Fitting a nanobody to a NIPSNAP domain-containing protein

A binder at this site must cover exposed tryptophan and valine side chains while accommodating the arginines and acidic residues around them. The target is a NIPSNAP domain-containing protein from Lophotrochozoa. All structures and binding effects here are computed predictions, not experimental findings.

Target sequence: MLRSRRNQILMSFNFWPQIQPRSGSNIYELRSYTLRPGTLYEWGNCWAKAIKFRQTNNEPVAGFFTQIGHLYCVEHMWGYKDLQTRKETREAAWSRPGWDECVSNTVALTRHMHSSILIPTPFSPLQ

Starting nanobody: DVQLQASGGGSVQAGGSLRLSCVASQNVSDFYFIGWYRQVPGSQRERVALIQEDDAFYAGSVEGRFTISRDNAKNSIYLQMNNLKPEDSAVYYCRAVDFGSYWGQGTQVTVSS

Predicted starting complex, target first:
């Protein structure tokens, strides 16, 4: 029984890897941002340059933006073996020169950021 | 307009300790990240320690010796620096990032042999 329903049509960013099934016992982080109006192109360009800092542990899963629905919304998902691996992966990025400026440049374009840690259901193609 | 005021630098012998403070003009939990950078003359500023979304991250050269913390009631962050080495000598800057990027004025740390 539904309490409420909200629909959006999302498009993939081309600089995120194509989403693929995963096996194992991974956890996922979904980050949902509302961007400042008119900044989607700039946010995408910043992340096209920034994604290189966040690839060493196969952590990028997908990145999307809203085509229809609540405009200026982006969704991006990250996969990790566990929370300790997430911490180590994020520290590795912070240890690379330039990552702090990439973070600063993308945060400047957002109004609101939300993050959730997700555990896959048994039927999910992302395990 | 965000203002950051760093303090607590000084001179100390190797093996000693110092505690740096940075007072912000707003609640420090409102920043996406906030932390400490340092610069030796002729070099680029380097990350020392920062807090991002309640997780602390440290440069490898200081891990285990330095501890970053925050006190939201005082709009402040701190860097506890233990077992200081001559290579820790630098000007230390606090930095905060939200929808802008803000730097405090530096505070000099000098560690002598």
């Amino acid at each position: 029984m539904l309490r409420s329903r909200r629909n959006q049509i999302l498009m993939s960013f081309n600089f995120w890897p194509q989403i693929q099934p995963r096996s194992g016992s991974n956890i996922y982080e979904l980050r949902s941002y509302t961007l400042r109006p008119g900044t989607l192109y700039e946010w995408g360009n910043c992340w096209a340059k920034a994604i290189k800092f966040r690839q060493t542990n196969n952590e990028p899963v997908a990145g999307f933006f809203t085509q229809i629905g609540h405009l200026y919304c982006v969704e991006h998902m990250w996969g990790y073996k566990d929370l300790q691996t997430r911490k180590e992966t994020r520290e590795a990025a912070w240890s690379r020169p330039g990552w702090d400026e990439c973070v600063s440049n993308t945060v400047a374009l957002t109004r609101h950021m939300h993050s959730s840690i997700l555990i896959p259901t048994p039927f999910s193609p992302l395990q | 307009d965000v203002q950051l005021q760093a303090s607590g630098g000084g001179s100390v012998q190797a093996g000693g300790s110092l505690r740096l403070s940075c007072v912000a003009s707003q609640n420090v939990s409102d920043f996406y990240f906030i932390g400490w950078y340092r610069q030796v003359p002729g070099s680029q500023r380097e990350r020392v320690a920062l807090i991002q979304e309640d997780d602390a991250f440290y440069a490898g050269s200081v891990e285990g010796r330095f501890t970053i913390s925050r006190d939201n009631a005082k709009n402040s962050i701190y860097l506890q620096m233990n077992n200081l080495k001559p290579e820790d000598s630098a000007v230390y800057y606090c930095r905060a990032v939200d929808f802008g990027s803000y730097w405090g004025q530096g505070t000099q740390v000098t560690v002598s042999s």

Numbering is sequential along each chain. The target's Trp94, Val103 and Val107 lie on helices, beside strands carrying Arg31 and Met113. Each step alters the binder and is compared with the parent, the best design so far.

Q: Predict the outcome of Tyr32Asp on complex formation.

A: Complex formation is predicted to be about unaffected, and the parent stays. In CDR1, tyrosine hydrogen-bonds to target Arg31 and rests against Val103, Val107 and Met113. Aspartate keeps only the last two contacts. A new salt bridge from binder Glu53 to target Arg86 may compensate.

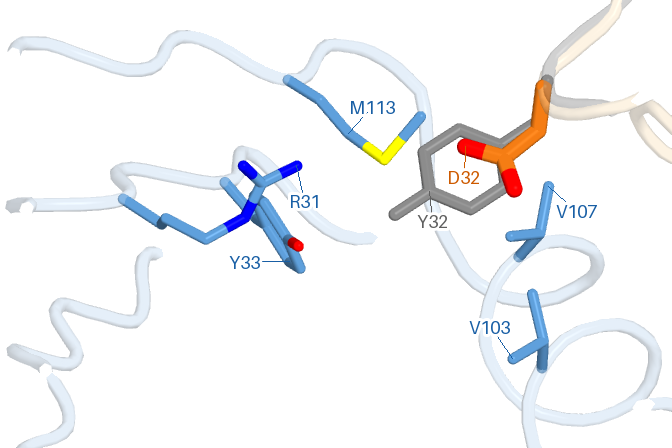
Tyr32Asp near target Arg31, Val107 and Met113, with the old side chain gray, the new one orange and target residues blue. In every panel, a dashed line is a polar contact in that particular model; the text goes by what most predictions agree on, which may be fewer bonds.

Q: Should I prioritize Gln52Trp when choosing which binders to make?

A: No; predicted binding falls sharply. This CDR2 glutamine hydrogen-bonds to target Arg90 and Trp94 and lies against the latter. The variant cannot be placed reliably, so lost hydrogen bonds and added bulk are only possible explanations.

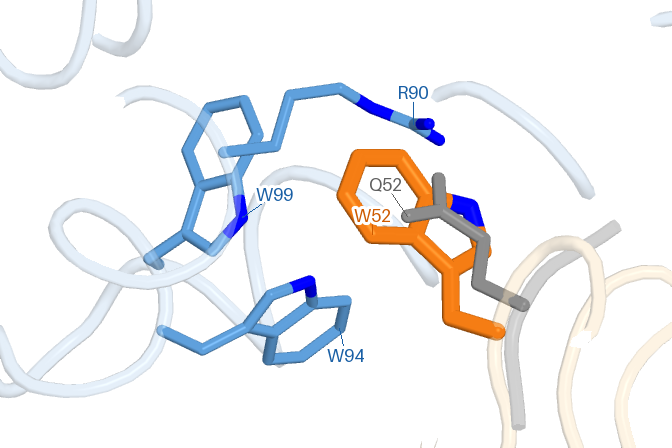
Gln52Trp with target Arg90, Trp94 and Trp99.

Q: Describe the change in predicted affinity resulting from Arg95Tyr.

A: Predicted affinity falls. In CDR3, arginine forms salt bridges with target Asp100 and Glu101. Tyrosine instead hydrogen-bonds to target Ser104, while binder Val97 gains contact with target Val107. These gains apparently cannot replace a positive charge facing an acidic patch.

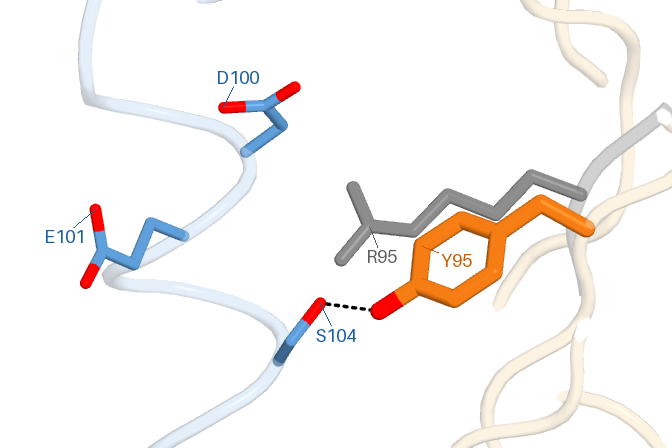
Arg95Tyr with target Asp100, Glu101 and Ser104.

Q: Is the Asp98Tyr variant predicted to bind more strongly?

A: No, it is predicted to bind more weakly. This CDR3 aspartate only grazes target Val107 and Ala108, and the variant's position is uncertain. The contacts do not explain the loss.

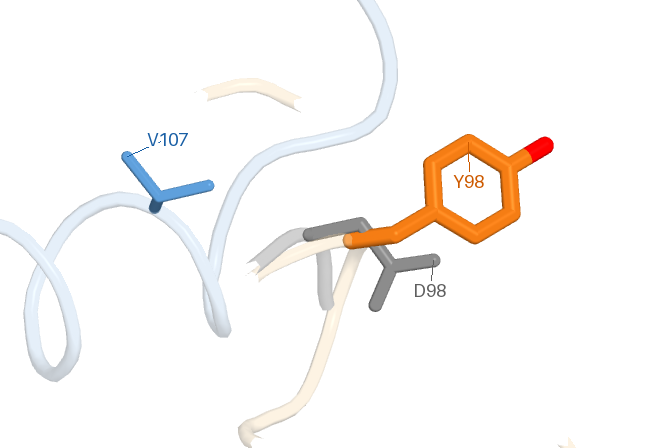
Asp98Tyr beside target Val107.

Q: Evaluate the effect of Gln52Tyr + Ala56Thr + Asp98Leu + Phe99Tyr on affinity.

A: Predicted affinity increases, making this the new parent. Tyr52 gives up glutamine's hydrogen bonds but spans target Trp94, Val103, Val107 and Met113, a nonpolar surface suited to an aromatic ring. Position 56 loses a backbone hydrogen bond to target Lys87, and neither Thr56 nor Leu98 makes lasting contact. Tyr99 lies against target Arg36 and Arg111, where phenylalanine met Thr110 and Arg111.

Binder Tyr32 also moves, leaving target Arg31 and the valines to touch His112 and hydrogen-bond to the Met113 backbone. Wider coverage by Tyr52 is a plausible benefit, but no substitution is isolated.

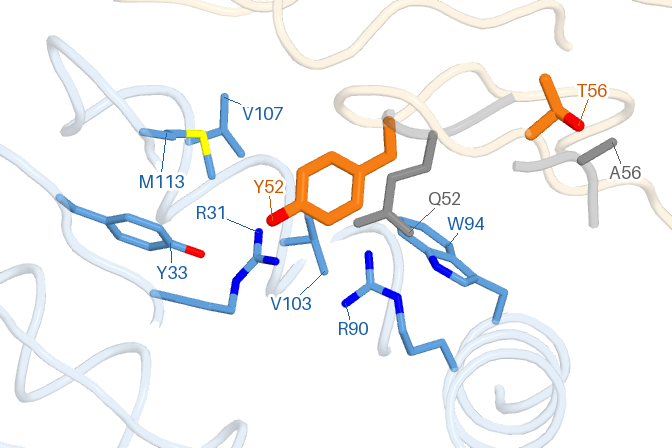
Gln52Tyr and Ala56Thr with target Arg90, Trp94, Val103, Val107 and Met113.

Q: Can you tell me how Tyr32Thr affects the interface?

A: Predicted binding suffers greatly. Threonine still touches target Met113 but loses the hydrogen bond to its backbone and the contact with His112. Binder Phe33, Tyr52 and Phe57 shed contacts too. Since aspartate was tolerated in the starting design, tyrosine's value may depend on its new placement.

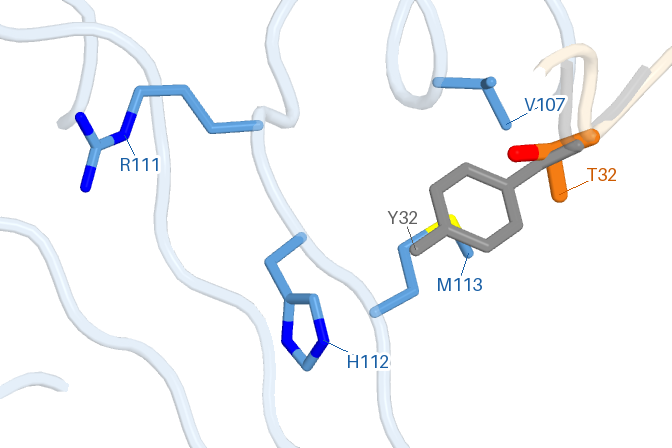
Tyr32Thr with target Val107, Arg111, His112 and Met113.

Q: Predict the outcome of Phe33Trp + Tyr52His + Tyr99Leu on complex formation.

A: Complex formation is predicted to be strongly disfavoured. In the parent, binder Phe33 and Tyr52 together cover target Trp94, Val103 and Val107, while Tyr99 meets target Arg36 and Arg111. No dependable arrangement emerges for the variant. Resizing both central rings may spoil their fit, though blame cannot be assigned.

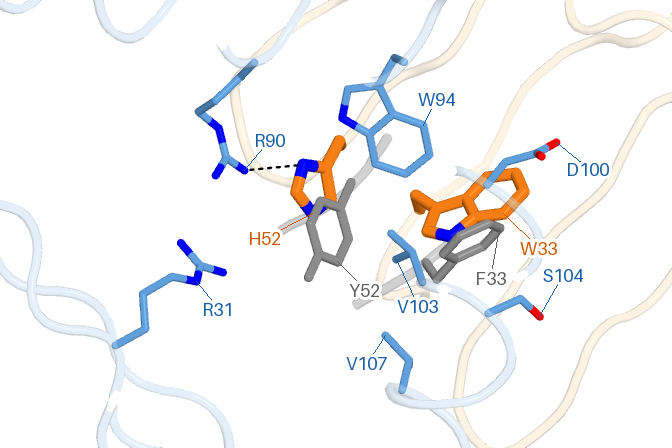
Tyr52His and Phe33Trp with target Trp94, Val103 and Val107.

Q: Should I prioritize Phe33Ile + Tyr52Trp + Gly100Ile?

A: No; predicted binding falls. Ile33 only skims the target helices that phenylalanine covered. Trp52 keeps target Trp94 and Val103 and adds Trp99, but loses Val107 and Met113. Ile100 makes no lasting contact, where glycine grazed target Ala108. Tryptophan can therefore be accommodated at 52 in this setting, and thinner nonpolar coverage may explain the decline.

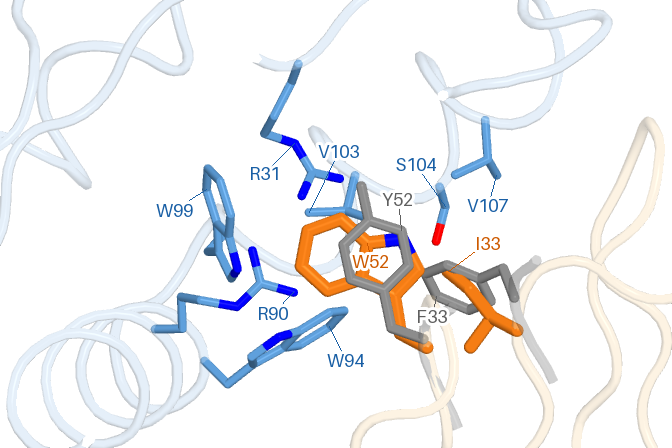
Tyr52Trp and Phe33Ile with target Trp94, Trp99, Val103 and Val107.

Q: Describe the change in predicted affinity resulting from Tyr99Arg.

A: Predicted affinity falls steeply. A neutral ring lying against target Arg36 and Arg111 gives way to a positive charge close to Arg36. Binder Tyr32 also loses its hydrogen bond to the target Met113 backbone, and Phe33 leaves target Trp94. Repulsion, as the loop sits in this parent, may contribute to these wider disturbances.

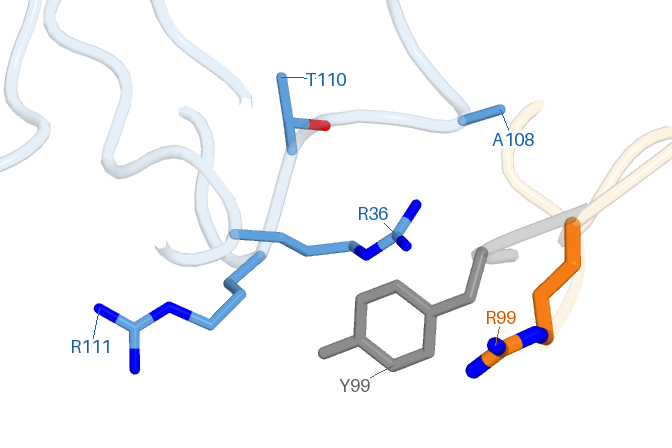
Tyr99Arg with target Arg36, Thr110 and Arg111.

Q: Is the Tyr32Leu + Tyr52His + Asp55Gly + Val97Phe variant predicted to bind more strongly?

A: No, predicted binding is comparable, and the parent stays. Leu32 meets target Val107 instead of His112 and Met113. His52 retreats to target Trp94, adding a hydrogen bond there. Gly55 forfeits salt bridges to target Arg86 and Arg90, while Phe97 covers target Ser104 and Val107 instead of Val107 and Ala108. The binder shifts, and new contacts, including binder Arg47 against target Asp100, may offset the losses.

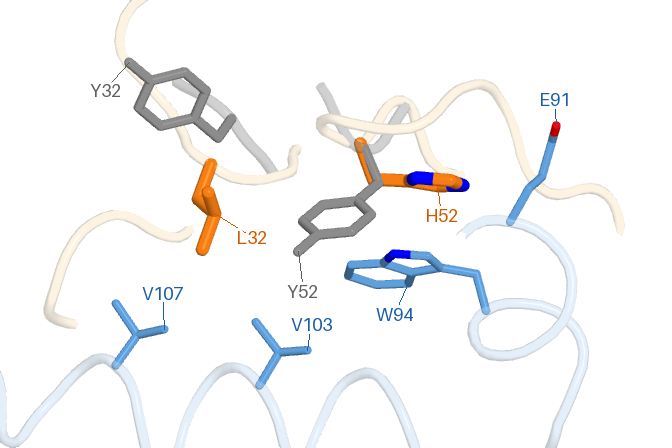
Tyr52His and Tyr32Leu with target Trp94, Val103 and Val107, the old binder laid onto the new pose.

Q: Evaluate the effect of Tyr32Asp + Phe57Leu + Tyr99Trp on affinity.

A: Predicted affinity decreases. Asp32 retains packing against target Met113 but loses His112 and the backbone hydrogen bond. In CDR2, Leu57 keeps target Glu91 and Trp94 but leaves Arg90. The binder's Trp99 merely brushes target Ala108, abandoning both arginines that tyrosine touched. Binder Asp55 also loses its salt bridge to target Arg86, so several losses may add up.

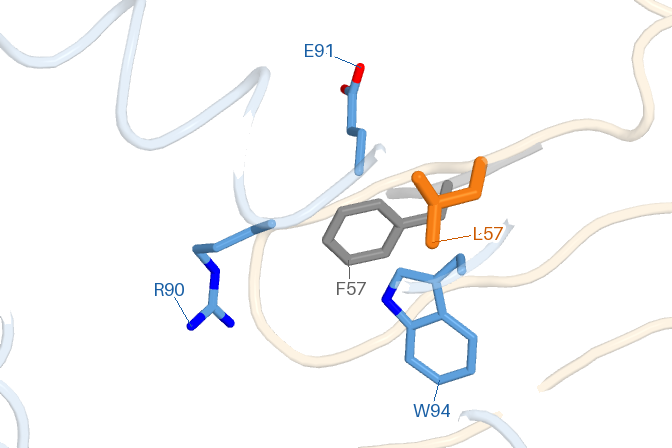
Phe57Leu with target Arg90, Glu91 and Trp94.

Q: Can you tell me how Tyr32Phe + Tyr52Asp + Tyr99Ser affects the interface?

A: Predicted binding suffers. Phe32, lacking a hydroxyl, moves from target His112 and Met113 to Val107 and Thr110. Asp52 gains a salt bridge to target Arg90 and a hydrogen bond to Trp94, but leaves the valines and Met113. Ser99 scarcely reaches the target, and binder Glu53 approaches the similarly charged target Glu29. The new polar bonds seem insufficient to repay these costs.

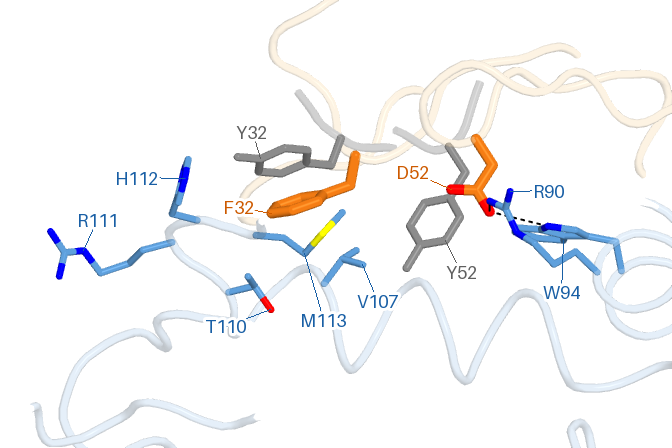
Tyr52Asp and Tyr32Phe with target Arg90, Trp94, Val107 and Met113.

Q: Predict the outcome of Ser101Asp on complex formation.

A: Complex formation is predicted to be favoured, and this becomes the parent. Serine has no lasting target contact, and aspartate only grazes target Ala108. Nearby in CDR3, however, Tyr99 gains backbone-to-backbone hydrogen bonds with target Val107 and Thr110, and Val97 reaches target Ser104. Although binder Tyr32 and Phe33 lose some packing, the substitution may help indirectly by reseating the loop.

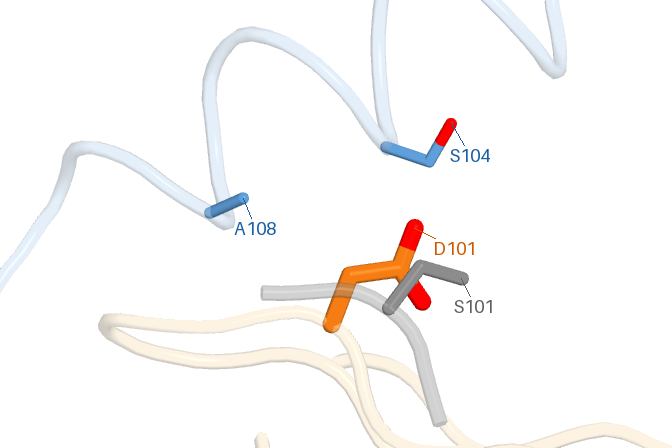
Ser101Asp with target Ser104 and Ala108.

Q: Should I prioritize Leu50Arg + Tyr52Asn + Arg95Tyr + Asp101Glu?

A: No; predicted binding drops sharply, and the variant has no reliable placement. The changes put a charge where Leu50 touched target Trp94, remove the neighbouring Tyr52 ring, eliminate Arg95's salt bridge to target Asp100 and lengthen the peripheral Asp101. Arg95Tyr was unfavourable alone, but its share here is unknown.

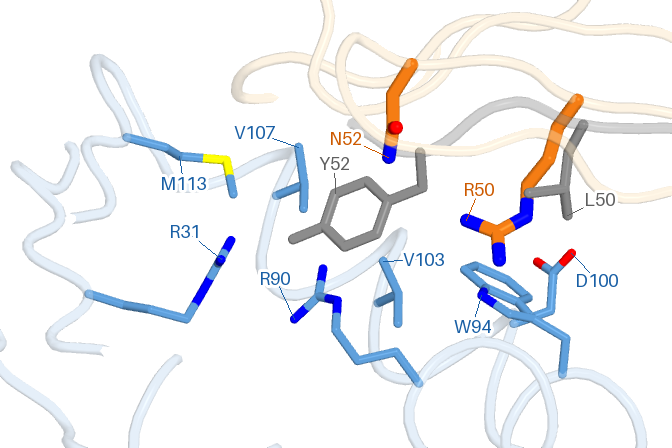
Tyr52Asn and Leu50Arg with target Trp94, Val103 and Val107, the variant laid onto the parent's pose.

Q: Describe the change in predicted affinity resulting from Phe33Ala + Leu98Phe + Gly100Pro.

A: Predicted affinity falls greatly, with no trustworthy model of the complex. Alanine removes the ring covering target Trp94, Val103 and Ser104, and phenylalanine enlarges a residue now touching target Thr110. Proline restricts the backbone and lacks an amide hydrogen, just where glycine hydrogen-bonds to the target Ala108 backbone. Any of these could contribute.

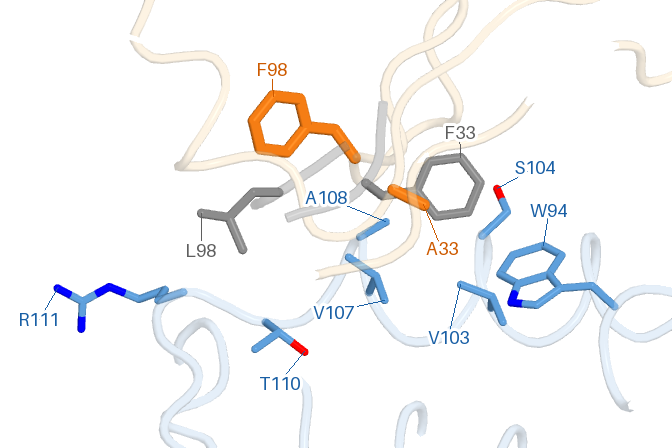
Phe33Ala and Leu98Phe with target Trp94, Val103, Val107 and Thr110.

Q: Is the Phe57Met + Arg95Tyr + Tyr99Leu + Gly100Met variant predicted to bind more strongly?

A: No, it is predicted to bind far more weakly, and its placement is unresolved. Phe57's ring against target Trp94 and Arg95's charge opposite target Asp100 are both removed. Tyr99 and Gly100 supply backbone hydrogen bonds to the target in the parent, so replacing them may also unsettle CDR3.

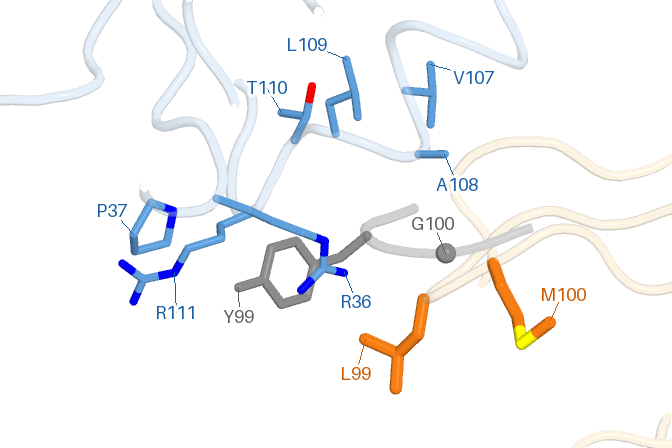
Tyr99Leu and Gly100Met with target Arg36, Val107, Ala108 and Thr110.

Q: Evaluate the effect of Glu53Gln + Phe57Ile + Tyr99Arg on affinity.

A: Predicted affinity increases, and all three are kept. Gln53 exchanges salt bridges with target Arg31 and Arg90 for hydrogen bonds to both and to target Tyr33, and also rests on Met113. Ile57 keeps target Trp94 and adds Glu91. Arg99 packs only against target Arg36, and the backbone hydrogen bonds from binder positions 99 and 100 disappear.

Tyr99Arg was strongly unfavourable alone in an earlier parent. The changes at 53 and 57 may outweigh its cost, or Asp101 may alter its setting; the contacts cannot decide.

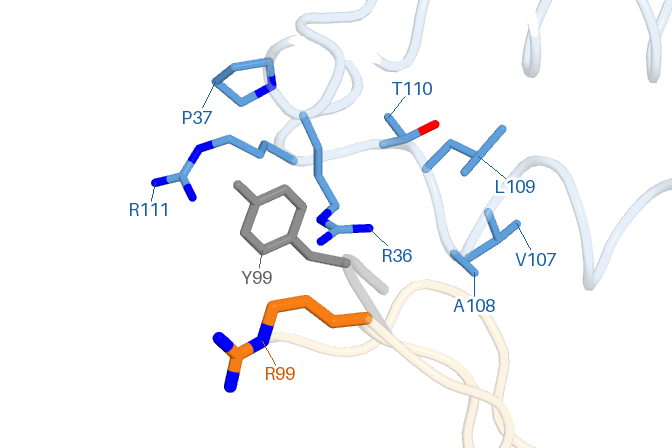
Tyr99Arg with target Arg36, Val107, Thr110 and Arg111.

This last variant is the best overall, with far better predicted binding than the start and a moderately confident modelled interface. It carries Gln52Tyr + Glu53Gln + Ala56Thr + Phe57Ile + Asp98Leu + Phe99Arg + Ser101Asp.

Final nanobody: DVQLQASGGGSVQAGGSLRLSCVASQNVSDFYFIGWYRQVPGSQRERVALIYQDDTIYAGSVEGRFTISRDNAKNSIYLQMNNLKPEDSAVYYCRAVLRGDYWGQGTQVTVSS

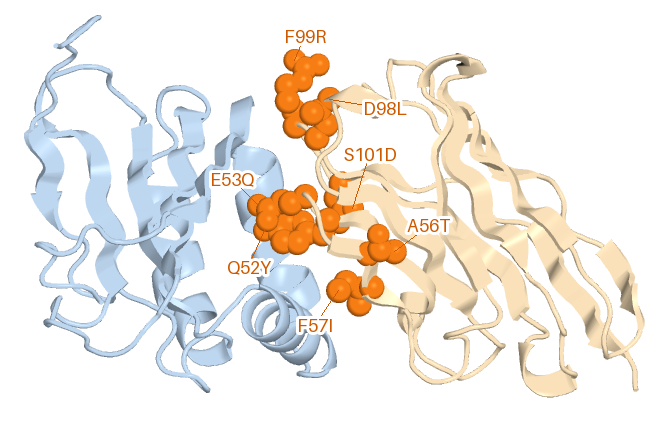
The final complex, with the target pale blue, the binder pale orange and side chains that differ from the start as orange spheres.

The predictions favour nonpolar cover over the target's Trp94, Val103 and Val107. Binder Phe33 and Tyr52 provide it, supported by Leu50, Ile57 and Val97. Tyrosine at binder position 32 suits the target strand at His112 and Met113 once Tyr52 and its companion substitutions are present.

Around this centre, they favour a positive side chain at binder position 95, joining framework Tyr37 and Arg47 opposite target Asp100. Target Arg31, Arg86 and Arg90 are met by hydrogen-bonding or acidic CDR2 residues: Gln53, Asp54 and Asp55. Aspartate at binder position 101 is favoured despite minimal direct contact.

They argue against tyrosine at binder positions 95 and 98, threonine at 32, and tryptophan at 52. Replacing binder Phe33 or Gly100 also looks risky, although both were changed only in combinations. Arginine at binder position 99, facing target Arg36, is best avoided as a lone change and is supported only in the final combination.